# Designing a nanobody against an Imm33 domain

The nanobody covers a patch of strands and loops on an immunity protein Imm33 domain-containing protein from Micromonosporaceae. The strands present aromatic and aliphatic side chains beside an aspartate, while the loops add prolines, a histidine and a glutamate.

Target sequence: MTDKDIVGLDAGFSVGMHPINGLRHPAGKRSSGWYIWSGEDFPEVFHPQHVLHVVELLPEIRPYLDLPPGWRFLIAPGYEDVWQDDSLFDV

Starting nanobody: QVQLQESGGGLVQAGGSLRLSCAASGSTSRFFSQGWYRQAPGKQRELLASIYRNGATLYADSVKDRFTISRDNAKNTVYLQINSLKPEDTAVYYCNSKVHGRAAPITTYWGQGTQVTVSS

Here is the predicted structure of the unmutated complex.
Amino acid sequence: MTDKDIVGLDAGFSVGMHPINGLRHPAGKRSSGWYIWSGEDFPEVFHPQHVLHVVELLPEIRPYLDLPPGWRFLIAPGYEDVWQDDSLFDV
Amino acid sequence: QVQLQESGGGLVQAGGSLRLSCAASGSTSRFFSQGWYRQAPGKQRELLASIYRNGATLYADSVKDRFTISRDNAKNTVYLQINSLKPEDTAVYYCNSKVHGRAAPITTYWGQGTQVTVSS
């Protein structure tokens, strides 16, 4: 995964809003497979962003971006959960 | 299951203070965030303050210099200290707890609310 690969970032994303969620689908050549959103609801719209840009906005997610396709995370201050979700391969 | 009960509301003169309490019972080990909200008649419920598991806090701009959220983990109780009260602070005050489940959306548990009435 490179800095110019594409992440789907929540169109309504707000810096400082928690929780921060991520899930990773299987990826194509220029997609990381990652979708990242903030808050409690799954968003209606994701905008494509480069990995580099998303990490600049959300440096706390960087350790999770190395997770393979099929993995998810949810983080908030003092809270972390990381798990595998096989349904992500049914897309 | 989580049950939340607010207390500490009442009638207070403008300029006064109250401490609201939110006692939690049930399976409280899995929440990641707790918050205080208020709803005045005819208005939408608004977020006032949030507290996270590590004690980090977030405040609405309208109240950040007058309201303080805190938590006593031993009592499973979240507090909202509300100072320098104004008639426009009159509302029902609610607490919530937000719980993460891997297979389900985030679940929010709400209390029943406590009335705060500020007389001029």

Numbering runs sequentially along each chain and follows no antibody scheme. Substitutions are always in the binder, and each step is built on and compared with the best design so far, called the reference. Every gain, loss or neutral effect, like every structure, is a computational estimate rather than a measurement.

## 1. F32I and Y52P

F32, in CDR1, rests against target P19, A76 and Y79, and Y52, in CDR2, against target H18, A76 and P77. Replacing both is expected to hurt badly, so the starting design remains the reference.

The variant cannot be placed reliably on the target. Losing both rings probably removes much of the packing, and proline may also distort CDR2.

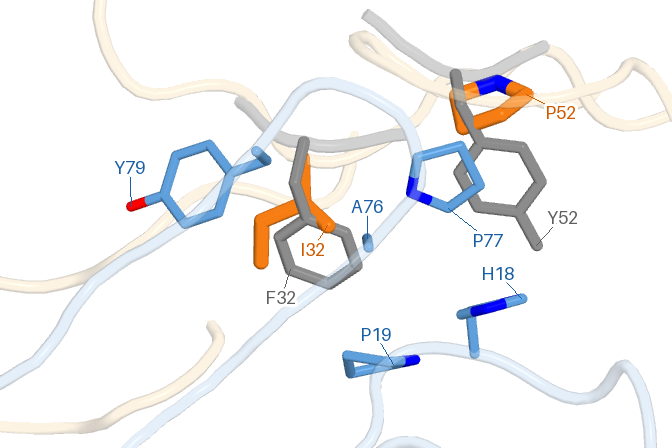
F32I and Y52P overlaid on the reference pose, with old side chains gray, new ones orange, and target H18, P19, A76, P77 and Y79 blue. The close-ups each come from a single predicted structure, whose polar contacts are dashed; the text counts only contacts that most of the models share.

## 2. F32G and Y52I

The same rings, which share target A76, now become glycine and isoleucine. This pair is also expected to hurt severely and is dropped.

No dependable binding mode emerges. Glycine has no side chain, and isoleucine, though hydrophobic, lacks a flat face to lay against proline, so shape may matter here.

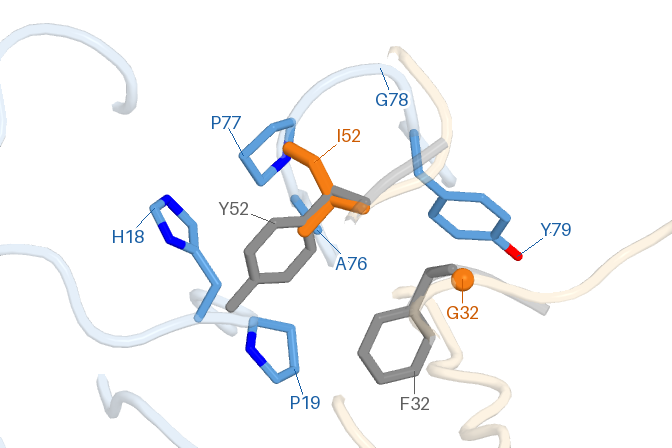
F32G and Y52I near target H18, P19, A76, P77 and Y79.

## 3. N54M and R102L

N54, in CDR2, lies against target P77 and G78. R102, in CDR3, forms a salt bridge with target D81 and leans on W83. Making both hydrophobic is expected to hurt greatly, and the reference stands.

The variant's placement is uncertain. Leucine cannot pair with an aspartate, a plausible cost, but methionine's share is unknown.

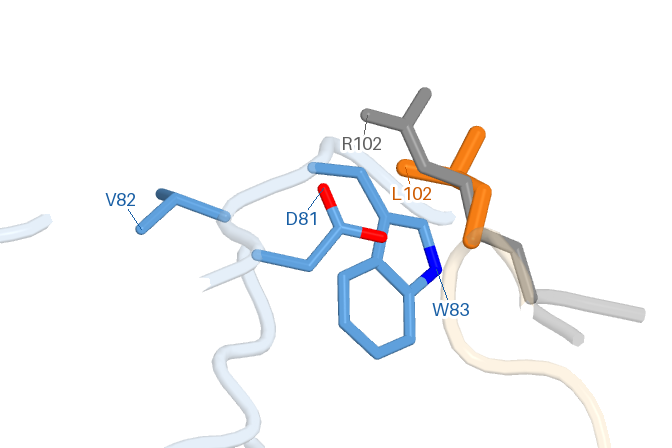
R102L beside target D81, V82 and W83.

## 4. R102G and I106L

Both substitutions fall in CDR3, where R102 meets target D81 and W83, and I106 touches target P19 and E40. They are expected to hurt by a wide margin, and neither is kept.

The new contacts cannot be read with confidence. Glycine gives up the charge and may loosen the loop, while leucine's different branching could fit poorly.

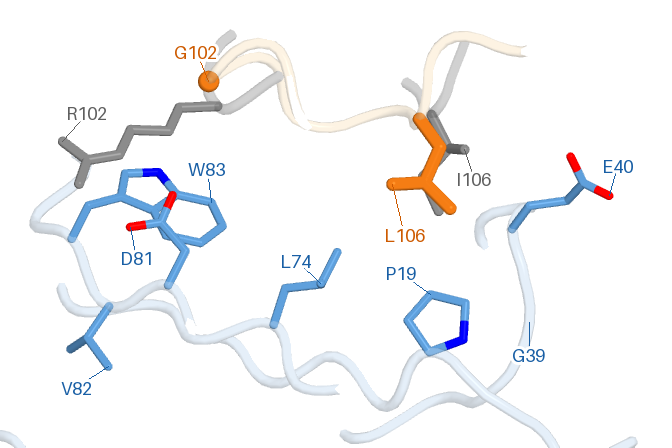
R102G and I106L with target P19, E40, D81 and W83.

## 5. P105L

P105, in CDR3, makes no lasting contact with the target. Leucine here is expected to hurt, so the reference keeps proline.

L105 only grazes target R72, and binder R102 gains a salt bridge with target D90. These contacts do not explain the loss; perhaps proline helps hold this version of the loop in shape.

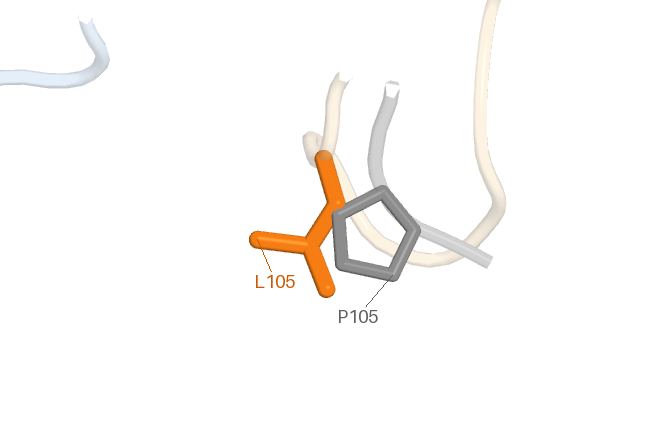
P105L, with no target residue near enough to draw.

## 6. R53P and R102A

R53, in CDR2, makes a backbone-to-backbone hydrogen bond with target P77 and rests on Y79, while R102 engages target D81 and W83. The double substitution is expected to hurt and is set aside.

P53 still touches target Y79 but loses the hydrogen bond, consistent with proline's lack of a backbone NH. A102 has no persistent partner. Either loss could account for the result.

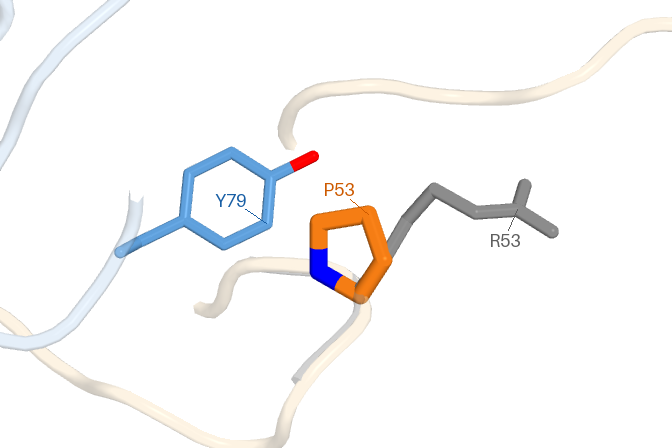
R53P next to target Y79.

## 7. Y52D

This step changes only the tyrosine that covers target H18, A76 and P77. Aspartate is expected to hurt sharply, leaving the reference unchanged.

No trustworthy pose is found. With the change isolated, position 52 clearly matters to the prediction: a short, charged side chain probably cannot cover this patch and is costly to bury.

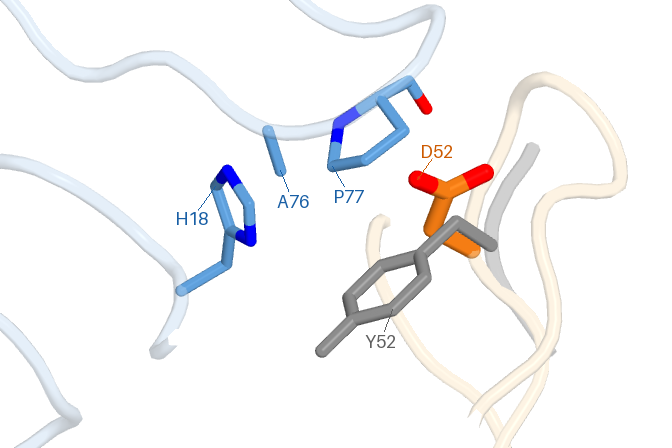
Y52D facing target H18, A76 and P77.

## 8. F32V

Here valine alone replaces the ring that sits among target P19, A76 and Y79. The change is expected to hurt heavily, and F32 stays.

The binder again has no well-defined position. Valine is hydrophobic, but probably too short to span these residues.

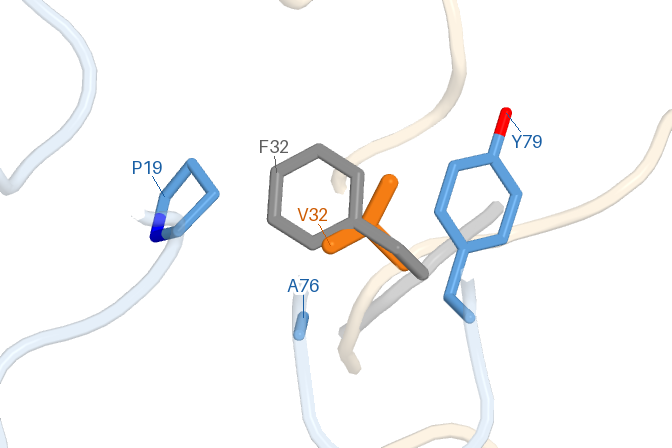
F32V among target P19, A76 and Y79.

## 9. R53L and T108N

R53 bonds through its backbone to target P77 and contacts Y79, while T108, in CDR3, just brushes target E40. Together the substitutions are expected to help, and the variant becomes the reference.

The pose shifts. L53 retains the backbone bond, unlike proline in step 6, and lies against target G78 as well as Y79. N108 hydrogen-bonds to target E40, a natural partner for its amide. Either new contact, or the shift itself, may contribute.

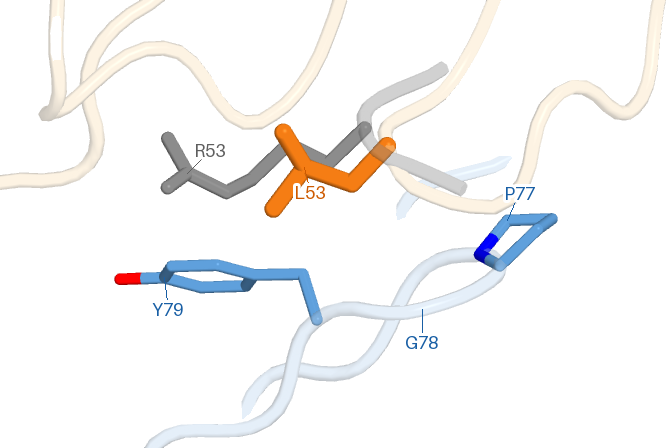
R53L alongside target P77, G78 and Y79.

## 10. R30N and N54D

R30, in CDR1, has no stable target contact, and N54 sits against target P77 and G78. This pair is expected to help, so both enter the reference.

N30 likewise has no regular partner, and D54 touches what asparagine did, which leaves the gain unexplained by contacts. Both changes lower the binder's net charge, and aspartate preserves roughly the size of asparagine.

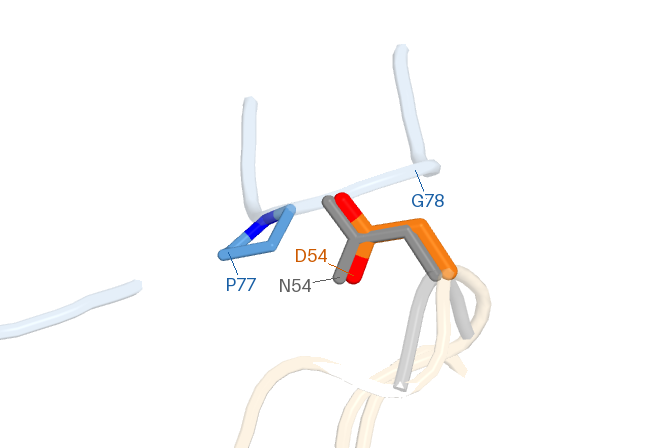
N54D against target P77 and G78.

## 11. Y52D and L53I

Y52 covers target H18, A76 and P77, and neighboring L53 bonds to the backbone of target P77 while touching G78 and Y79. Changing them is expected to hurt a great deal; neither substitution is retained.

There is no reliable model of the contacts. Y52D alone was similarly costly in step 7, so this says little about isoleucine.

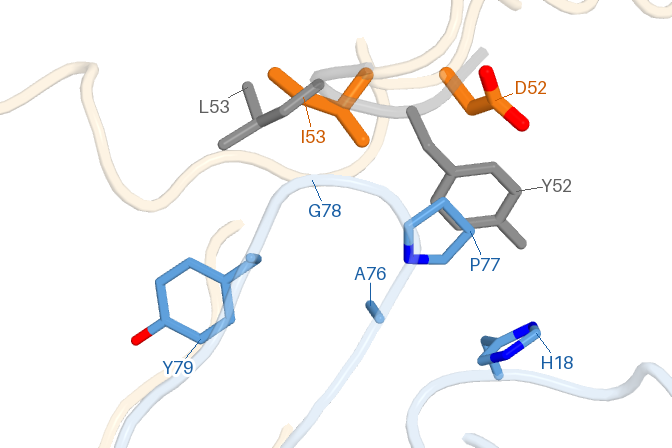
Y52D and L53I with target H18, A76, P77, G78 and Y79.

## 12. F32H, R102H, I106L and N108R

In the reference, F32 touches target P19 and Y79, and R102 holds target D81 and W83. I106 meets target P19 and E40, and N108 hydrogen-bonds to that same glutamate. The combination is expected to hurt severely and is discarded.

The complex cannot be modelled confidently. Histidine is more polar than phenylalanine and, unlike arginine, mostly uncharged, so several contacts may weaken at once. No single substitution can be blamed.

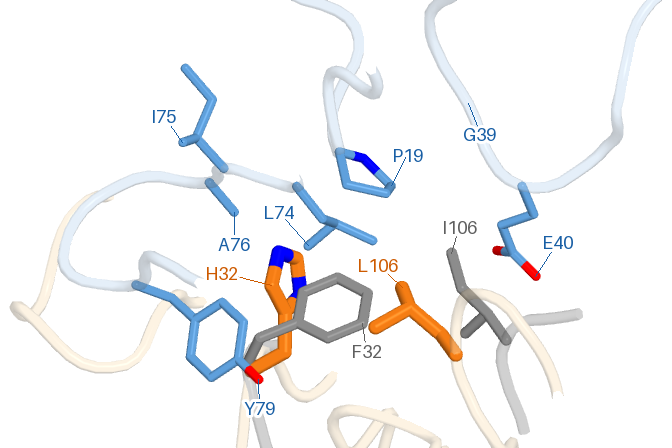
F32H and I106L near target P19, E40, L74, A76 and Y79.

## 13. Y52W and H100F

Y52 lies on target H18, A76 and P77. H100, in CDR3, nestles among target L74, Y79, D81 and W83 and hydrogen-bonds to the aspartate. Swapping these rings is expected to hurt badly, and the reference holds.

The variant's pose is unreliable. Tryptophan may be too bulky, and phenylalanine cannot make histidine's hydrogen bond, but the effects cannot be separated.

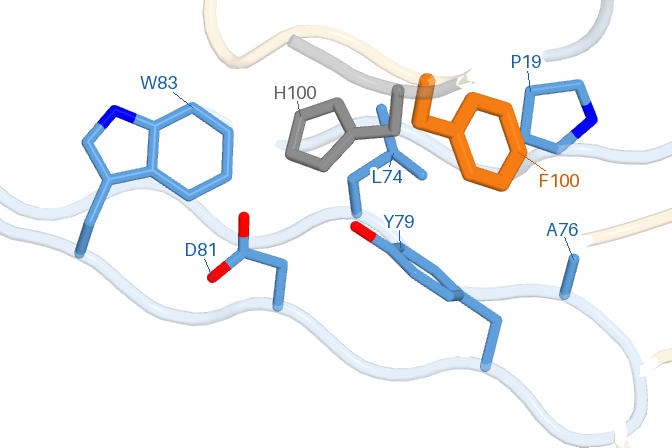
H100F among target L74, Y79, D81 and W83.

## 14. Y52L

Leucine now takes the place of the tyrosine against target H18, A76 and P77. It is expected to hurt greatly and is not adopted.

No convincing pose results. Hydrophobicity alone seems insufficient here, which suggests that the patch suits a flat ring.

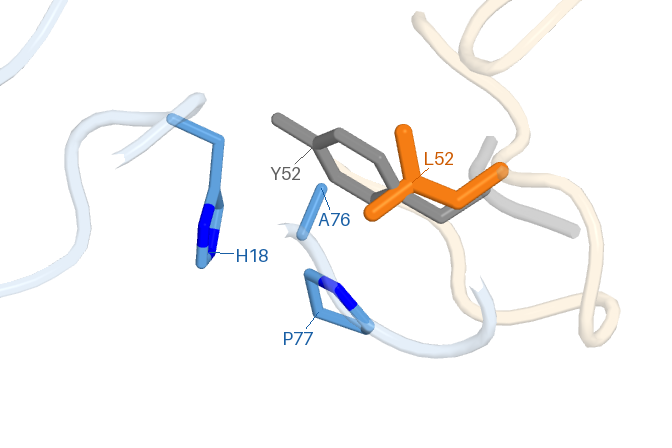
Y52L beside target H18, A76 and P77.

## 15. F31M

F31, in CDR1, does not consistently touch the target. Methionine is expected to help and joins the reference.

M31 makes no steady contact either, but adjacent binder N30 gains a hydrogen bond to target Y79. The effect is probably indirect, with the more flexible side chain letting CDR1 settle differently.

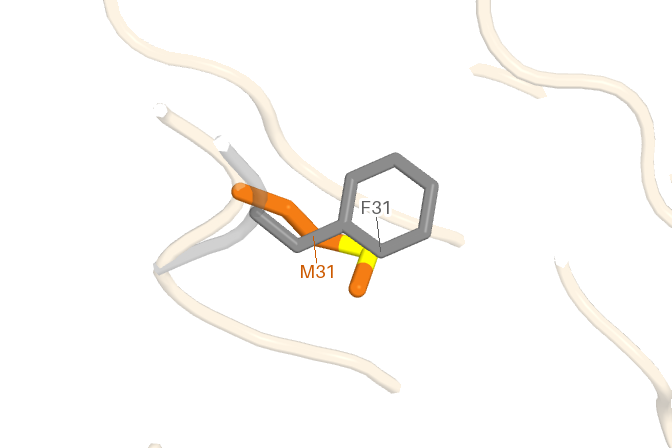
F31M, with no target residue within drawing distance.

## 16. A56K and I106T

A56, in CDR2, touches target P77, and I106 rests on target P19 and E40. The pair is expected to make little difference, so the reference is unchanged.

K56 still meets target P77, while T106 keeps target E40 but loses P19. Either that contact is dispensable or lysine offsets its loss.

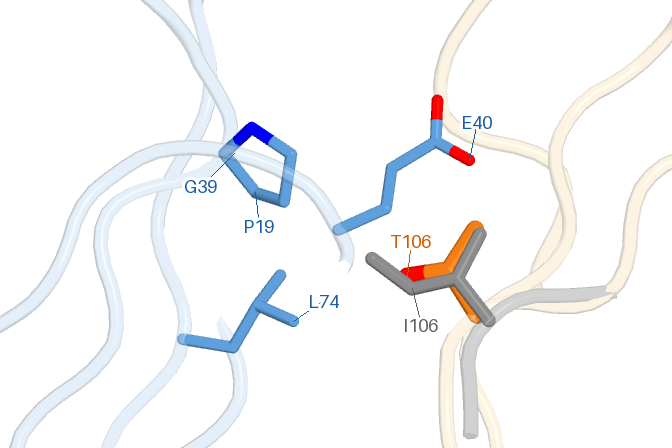
I106T near target P19, G39, E40 and L74.

## 17. Y52F, A56K, G101N and P105L

Y52 contacts target H18, A76 and P77, and A56 shares that proline. In CDR3, G101 and P105 have no regular target partners. The set is expected to help and becomes the reference.

F52 keeps a ring against target H18 and P77, though no longer A76, suggesting that the hydroxyl is unnecessary. K56 touches target P77, and N101 makes no lasting contact. L105 now lies against target W83, a plausible hydrophobic gain absent in step 5, where P105L alone was unfavorable. Its value may depend on context, and no substitution can take sole credit.

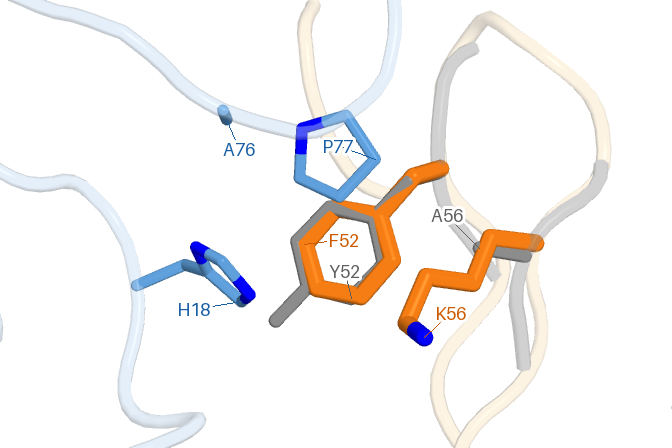
Y52F and A56K with target H18, A76 and P77.

## The resulting design

The design from step 17 is the best overall and is predicted to be far better than the start, with a confidently modelled interface. It carries R30N, F31M, Y52F, R53L, N54D, A56K, G101N, P105L and T108N.

Final sequence: QVQLQESGGGLVQAGGSLRLSCAASGSTSNMFSQGWYRQAPGKQRELLASIFLDGKTLYADSVKDRFTISRDNAKNTVYLQINSLKPEDTAVYYCNSKVHNRAALITNYWGQGTQVTVSS

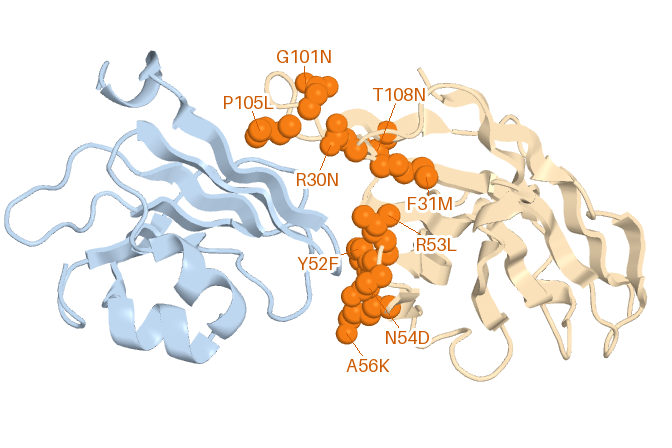
The whole final complex, with the target pale blue, the binder pale orange and side chains that differ from the start as orange spheres.

## What this target wants from a binder

The predictions favor flat rings over the target's loop prolines: phenylalanine at binder position 32, against target P19, A76 and Y79, and tyrosine or phenylalanine at 52, against target H18 and P77. Single substitutions give these positions the firmest support.

Along the target's P77 to Y79 stretch, they favor leucine at binder position 53 with its backbone hydrogen bond intact, a small polar residue such as aspartate at 54, and asparagine at 30 bonding to target Y79, apparently aided by methionine at 31.

In CDR3, the favored designs keep H100 and R102, which offer target D81 a hydrogen bond and a salt bridge while resting on target W83, although neither was changed alone. Target E40 is met by the charge of binder K98, the amide of N108 and the hydrocarbon of I106. Leucine at 105 appears acceptable where it reaches target W83.

The predictions argue against small or aliphatic residues at binder positions 32 and 52, and against aspartate at 52. Less certainly, because these changes came with others, they also discourage tryptophan at 52, proline at 53, phenylalanine at 100 and the loss of arginine at 102.